# Shaping a minibinder around a loop of primosomal replication protein N

A proline sits in a short loop between two strands of primosomal replication protein N, a protein from Pseudomonadota. That loop, its flanking strands and a second loop nearby form the site addressed by a 93-residue helical minibinder. All structures here are modeled, so every effect on binding is a prediction rather than a measurement.

Target sequence: MSRRTLGTNLLVIDGEVVQIETLRYTPAGIPLLSFVLRHLSEQVEAGMQRRVECDVNAMVMGPLAEKSQSIKVGEFVKASGFLAKRSLKSTQLVMHINTLDAI

Starting binder: QTLEELVEEAIEYIKETDEPNKDEKIAFLKNLAEFAKEDGKEEKLKSIIESKGKEKFSKKLAKLFEPKEGDGNYMTKEQYKEFQKEVIKALAQ

Predicted starting complex, target first:
């Protein structure tokens, strides 16, 4: 049942890097990089224009994390990935990035 | 046998098991072997693997390495080096 009905989970967003942490490691030794993206856009919702401003907690793991550690606060990036909870007990979401490009 | 050969044999053993977190265990072992070479512990780690054999070594490694789900106690580079030292010390016992 669940295998056949597994959903999609894709987020594509751009924003300004407003915080970035130093590279850290899981117990397995997998590098990870955490940062915050400040997003600004205008969207159409219910036929009306809406300004959207939000900060997105983001992280990247593995080789991409190592490649991305040179990113600086103030840079604009376009990211794609998926959303997951910060922890099993948390309601806070974190974007797990699969692709990350300067724009 | 070299440390690299012993590590590859242990990795192949882990791949053949039906245990969870195989990929994390394999990554951990690869990183531990690399650390041992850099920290001057290569012969010590070789001796541990040789004396225990790949099955017992893999089981003891799994007990000492229990990855936390999801949110992790993520370590700085320095903290991770200390963690690796403690693992080698515990494996020697």
């Amino acid at each position: 049942m669940s295998r056949r009905t597994l959903g999609t989970n894709l987020l594509v967003i751009d924003g300004e890097v407003v915080q970035i942490e130093t590279l850290r490691y899981t117990p397995a030794g997998i590098p990870l990089l955490s940062f915050v993206l400040r997003h600004l856009s205008e969207q159409v919702e219910a036929g009306m224009q809406r300004r959207v401003e939000c900060d997105v907690n983001a992280m990247v793991m593995g080789p991409l994390a190592e490649k991305s550690q040179s990113i600086k606060v103030g840079e604009f990036v376009k990211a794609s990935g998926f959303l997951a909870k910060r922890s099993l007990k948390s309601t806070q979401l974190v974007m797990h990035i699969n692709t990350l490009d300067a724009i | 046998q070299t440390l690299e050969e012993l590590v590859e044999e242990a990795i192949e053993y882990i791949k053949e098991t039906d245990e969870p977190n195989k990929d994390e265990k394999i990554a951990f072992l690869k990183n531990l072997a690399e650390f041992a070479k850099e920290d001057g512990k290569e012969e010590k780690l070789k001796s541990i693997i040789e004396s225990k054999g790949k099955e017992k070594f893999s089981k003891k490694l799994a007990k000492l390495f229990e990855p936390k789900e999801g949110d992790g106690n993520y370590m700085t580079k320095e903290q991770y080096k200390e963690f690796q030292k403690e693992v080698i010390k515990a494996l020697a016992q």

Initially, binder F28 and N31 in helix 2 and F65 in helix 4 gather around target P27 and A28. A binder loop carrying Y74 and M75 follows target R24 to T26, and helix 5 lays K77, Y80 and F83 against the target's Y25 to G29 stretch. Each round applies its swaps, always in the binder, to the running best.

## Round 1: F65E + T76M

In the F65E + T76M variant, predicted binding is far weaker than in the starting design. F65 rests against target P27 and A28, which glutamate only grazes. In the binder loop, position 76 trades a faint touch on target Y25 for contact with T22. Replacing an aromatic ring with a charge beside nonpolar residues is the likelier cost, though the swaps are not separated. Both are dropped.

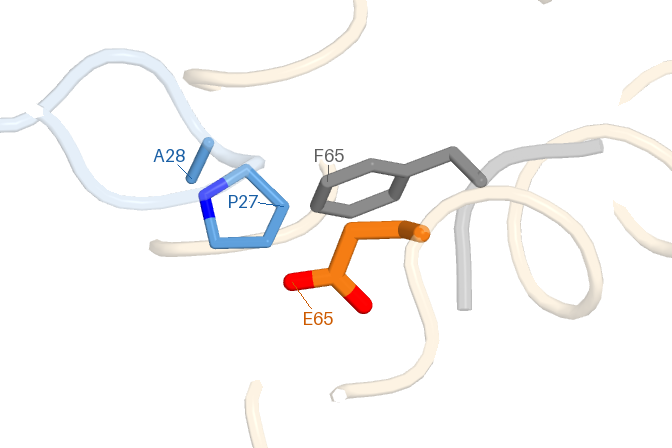
F65E beside target P27 and A28, with the old side chain gray, the new one orange and target residues blue. These views use one predicted model apiece and draw its polar contacts as dashes; the text counts only contacts that most of the models share.

## Round 2: Y74W

Y74W may render the binder more potent than the starting design. The loop tyrosine lies on target R24, T26 and L32; tryptophan keeps T26 and L32, leaves R24, and reaches M59 and R86. Its larger ring plausibly covers more of this partly nonpolar surface. Binder F28 and K68 also gain contact with target P27, and the variant becomes the running best.

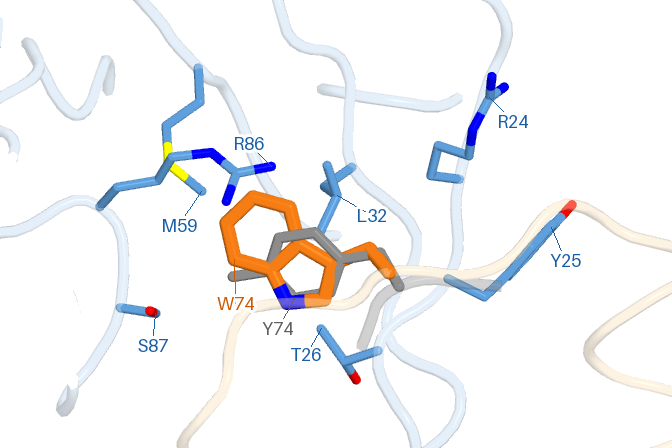
Y74W among target R24, T26, L32, M59 and R86.

## Round 3: E69A

Our calculations indicate that E69A is roughly neutral toward complex formation. This helix 4 glutamate leans on target P27, which alanine hardly reaches, and binder F28 also loses P27. These contacts seem to contribute little at this stage. E69 is retained.

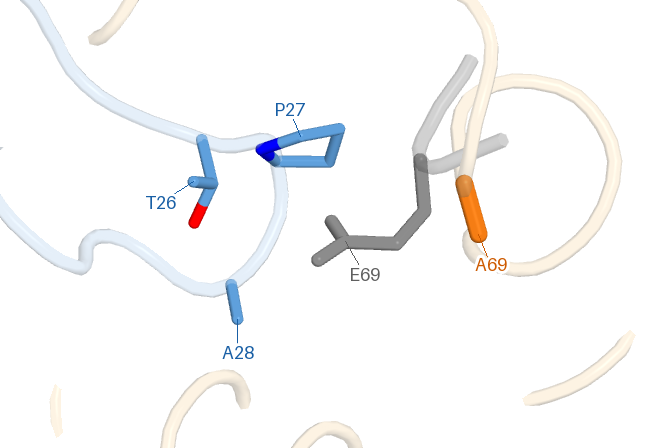
E69A near target T26, P27 and A28.

## Round 4: E24D + M75L

As a result of E24D + M75L, predicted affinity is lost. In helix 2, aspartate sits against target A28 more fully than glutamate does. Leucine preserves the backbone hydrogen bond from position 75 to target Y25 but lacks methionine's contact with P27. Binder F28 also leaves P27, while W74 shifts from target M59 toward R24 and P27. Either swap could be responsible, and neither is kept.

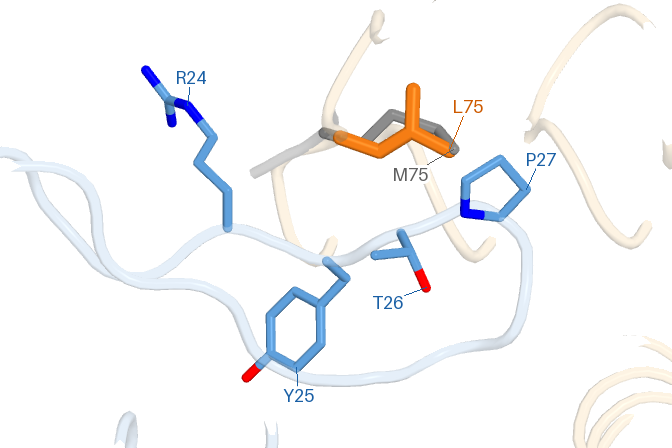
M75L alongside target R24, Y25, T26 and P27.

## Round 5: E24L + A27I

With E24L + A27I, the modeled association is stronger than in the running best. Both helix 2 positions previously just brush target A28. Now binder I27 rests on target I30, binder L24 lightly touches A28 and I30, and binder Y80 gains a hydrogen bond to the A28 backbone. Matching aliphatic side chains to an isoleucine is a reasonable explanation, although the credit belongs to the pair. Both are carried forward.

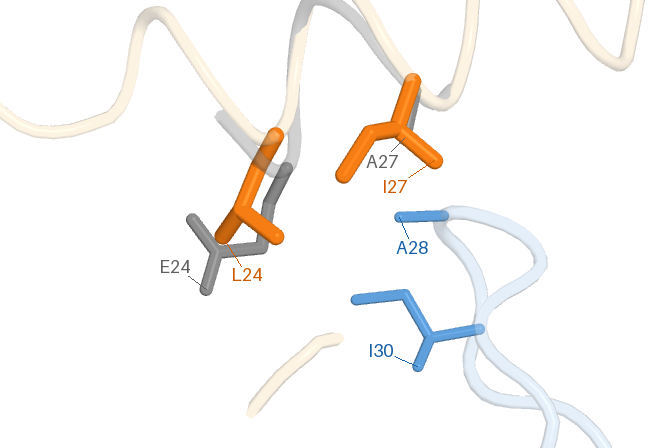
E24L + A27I facing target A28 and I30.

## Round 6: K68M

K68M is expected to leave the binder about as potent as the running best. Lysine and methionine both meet target P27 from helix 4, suggesting that the contact needs no positive charge. Binder E69 loses its P27 contact and a hydrogen bond to the target A28 backbone, with no evident net penalty. K68 stays.

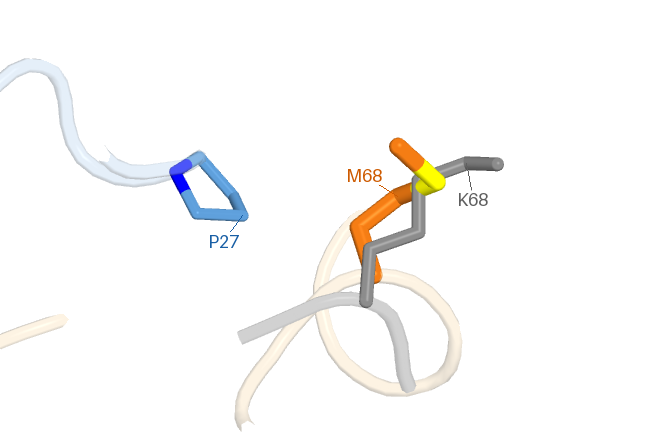
K68M against target P27.

## Round 7: D71F

The calculations indicate that D71F strongly disfavors complex formation. In the running best, this loop aspartate forms a salt bridge with target K89. Phenylalanine instead contacts target M59 and S87, while binder W74 loses T26 and R86, and binder Y80 loses its hydrogen bond to the P27 backbone. The ring apparently both removes a charge pair and unsettles its neighbors. The swap is discarded.

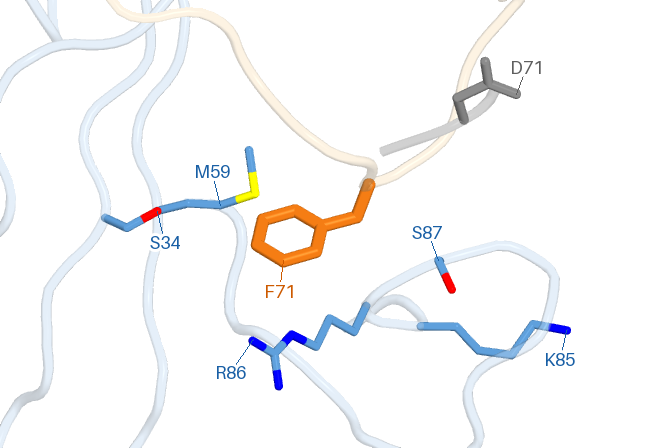
D71F near target M59, R86 and S87, with the old binder laid onto the new pose.

## Round 8: E69Q + T76I

E69Q + T76I lowers the computed affinity. Glutamine holds neither of glutamate's interactions, with target P27 and the A28 backbone, although I76 settles against target R24, which threonine only skims. Also gone are the binder D71 salt bridge, the W74 contact with target R86 and the Y80 hydrogen bond to target A28. Since E69A is tolerated earlier, these wider losses may matter more than the glutamate itself. The pair is set aside.

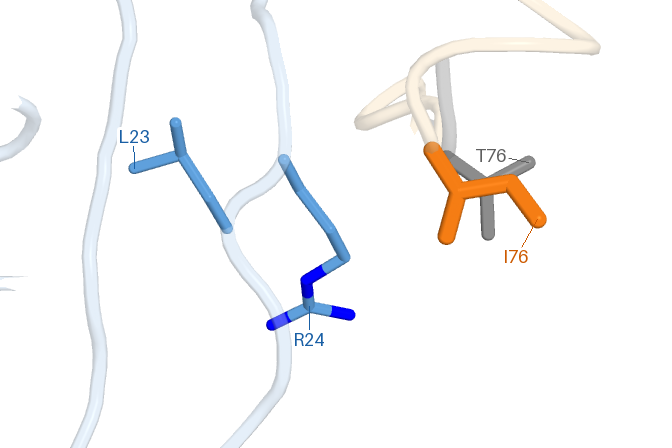
T76I beside target L23 and R24.

## Round 9: N31I

In the N31I variant, predicted binding is far weaker than in the running best. The helix 2 asparagine hydrogen-bonds to the backbone of target A28, which an isoleucine side chain cannot do, and the variant has no reliable modeled placement. This lone swap suggests that the polar link helps locate the binder. N31 remains.

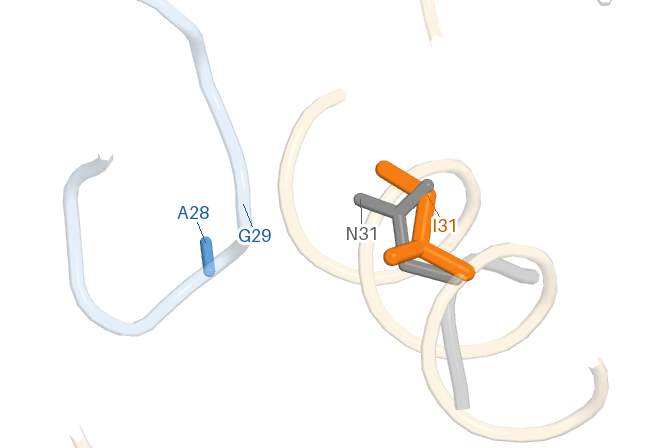
N31I near target A28 and G29, with the variant laid onto the earlier design's pose.

## Round 10: F28H

F28H may make the binder less potent than the running best. Histidine still meets target A28, but binder Y80 loses its contact with target P27 and its hydrogen bonds to the P27 and A28 backbone. A smaller, more polar ring may support the surrounding packing less well. F28 is kept.

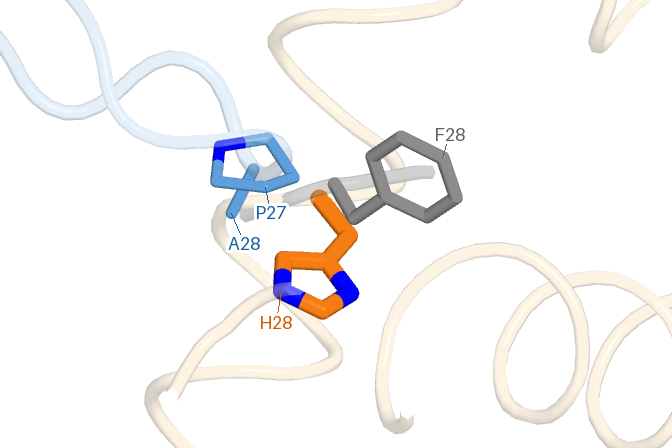
F28H beside target P27 and A28.

## Round 11: L24R + F28Q

Our calculations indicate that L24R + F28Q heavily disfavors the complex. Arginine gives up leucine's light touch on target I30, and both new side chains contact target A28. Binder Y80 suffers the same losses as with F28H. That recurrence fits a preference for a nonpolar ring at binder position 28, though arginine may add its own cost. Neither swap advances.

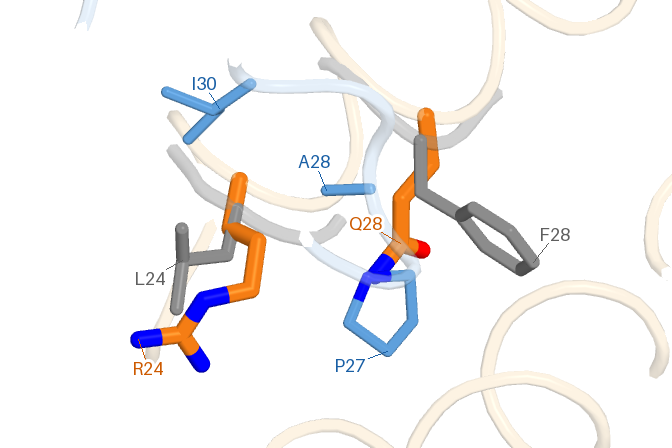
L24R + F28Q around target P27, A28 and I30.

## Round 12: E69M + M75H

As a result of E69M + M75H, modeled affinity falls. M69 only grazes target P27 and K89, and lacks glutamate's hydrogen bond to A28. H75, like leucine before it, keeps the backbone link to target Y25 but loses P27, hinting that methionine's flexible reach is useful. The binder D71 salt bridge also disappears, so the cause is uncertain. The running best stands.

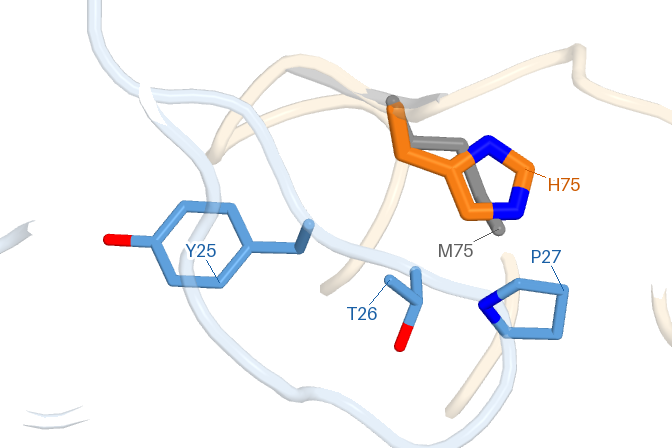
M75H along target Y25, T26 and P27.

## Round 13: K68Q + Q79F

For K68Q + Q79F, expected binding is much weaker than for the running best. K68 ordinarily lies against target P27, whereas Q79 in helix 5 has no persistent target contact. The variant cannot be placed with confidence, so contacts do not reveal which swap is responsible. Both are dropped.

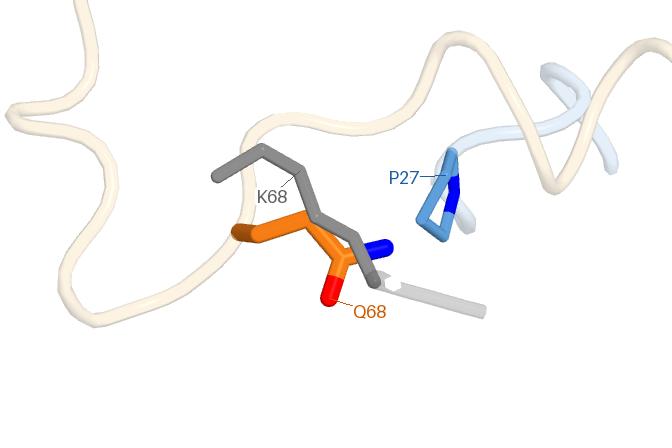
K68Q near target P27, with the variant laid onto the earlier design's pose.

## Round 14: G70K + Y80L

G70K + Y80L is predicted to leave potency about unchanged. Loop residue G70 shares a backbone hydrogen bond with target K89, while lysine merely brushes L88 and K89. L80 retains tyrosine's contacts with target Y25, P27 and G29 without its hydrogen bonds to the loop backbone, which therefore seem dispensable. Binder T76 gains target R24, while E69 loses P27 and W74 loses T26. The pair is not adopted.

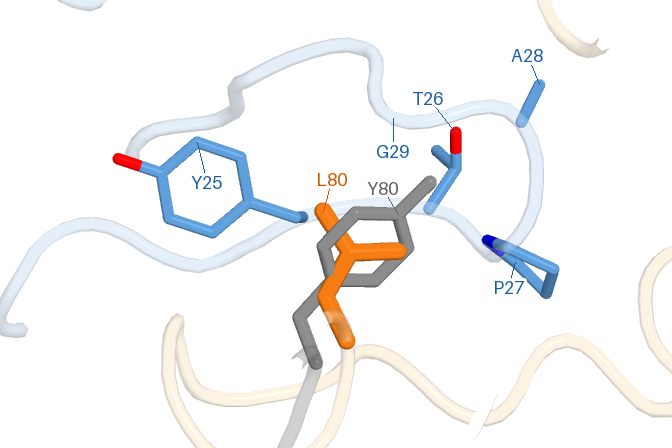
Y80L against target Y25 through G29.

## Round 15: M75V + Y80M

The calculations indicate that M75V + Y80M greatly disfavors complex formation. The swaps replace side chains that both contact target P27, and no dependable pose emerges. Because position 80 tolerates leucine, the short, branched valine at the backbone pairing with target Y25 is suspect, but this remains an inference. Neither is kept.

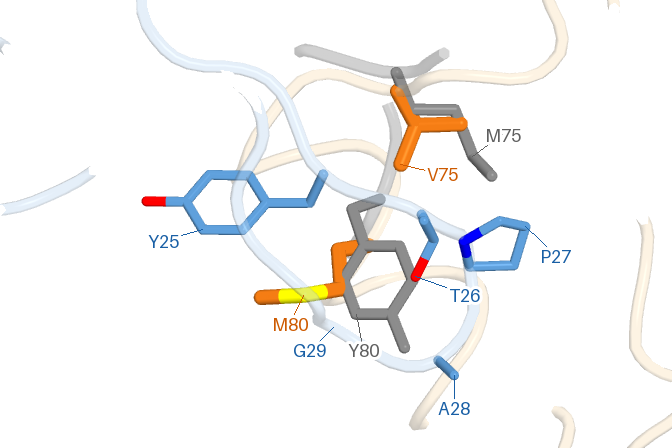
M75V + Y80M near target Y25 through G29.

## Round 16: A10F + Y80L

As a result of A10F + Y80L, predicted affinity is gained. Position 10 in helix 1 makes no lasting target contact with either side chain. L80 keeps target Y25 and G29 but gives up P27 and tyrosine's hydrogen bonds. Binder E69 moves from target P27 onto A28 and gains a hydrogen bond to T26, while T76 meets R24. F10 might act through the binder's own fold, but Y80L is never tested alone, so their shares are unknown. Both enter the running best.

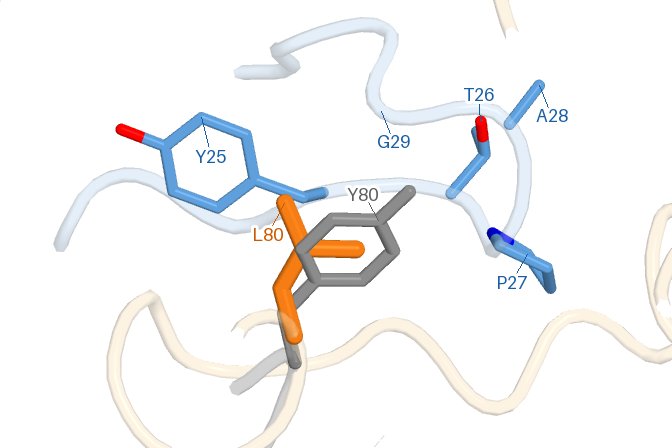
Y80L beside target Y25, P27 and G29.

## Round 17: I27M + E69K

In the I27M + E69K variant, computed binding is far weaker than in the running best. Methionine maintains the contact with target I30. Lysine, however, forfeits glutamate's hydrogen bonds to target T26 and A28, and binder W74 loses R86. Reversing the charge near target R86 and K89 is a plausible cause, though it is not isolated. Both swaps are discarded.

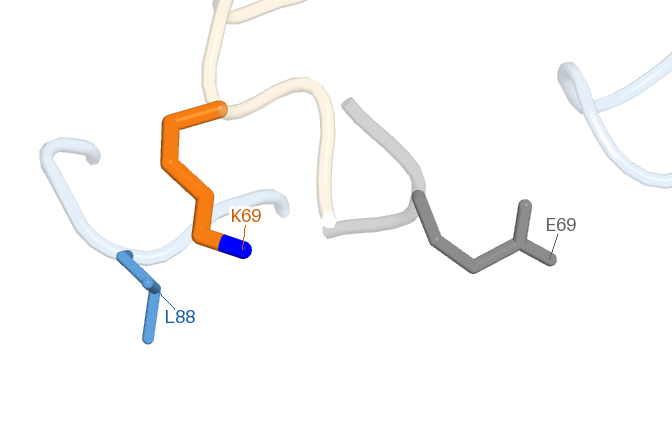
E69K near target L88, with the old binder laid onto the new pose.

## The resulting design

The best design comes from round 16 and carries A10F + E24L + A27I + Y74W + Y80L. Its interface is modeled with confidence, and it is predicted to bind far better than the starting binder.

Final binder: QTLEELVEEFIEYIKETDEPNKDLKIIFLKNLAEFAKEDGKEEKLKSIIESKGKEKFSKKLAKLFEPKEGDGNWMTKEQLKEFQKEVIKALAQ

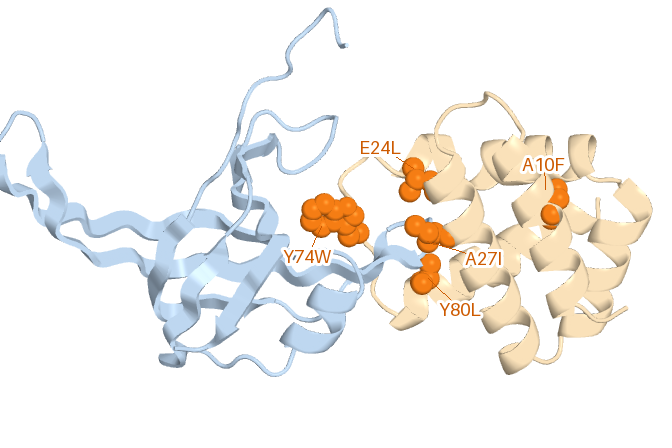
The whole final complex, with the target pale blue, the binder pale orange and side chains that differ from the start as orange spheres.

## What the target wants from a binder

The predictions favor a largely nonpolar enclosure for target P27 and A28, built from binder F28, F65, M75 and F83, with lysine or methionine at 68. They favor tryptophan at binder position 74, spanning target R24, T26, L32, M59 and R86, and aliphatic residues at binder positions 24 and 27 toward target I30. Binder position 80 accepts leucine against target Y25 and G29, with a gain when F10 accompanies it.

The favored polar links join binder N31 to the target A28 and G29 backbone, binder D71 to target K89, and the backbones of binder M75 and target Y25. Binder E69 tolerates alanine early on but ultimately hydrogen-bonds to target T26 and A28.

The clearest swaps to avoid are isoleucine at binder position 31, phenylalanine at 71 and histidine at 28. With less certainty, because they appear only in pairs, the predictions also disfavor glutamate at 65, lysine at 69 and the tested replacements for M75.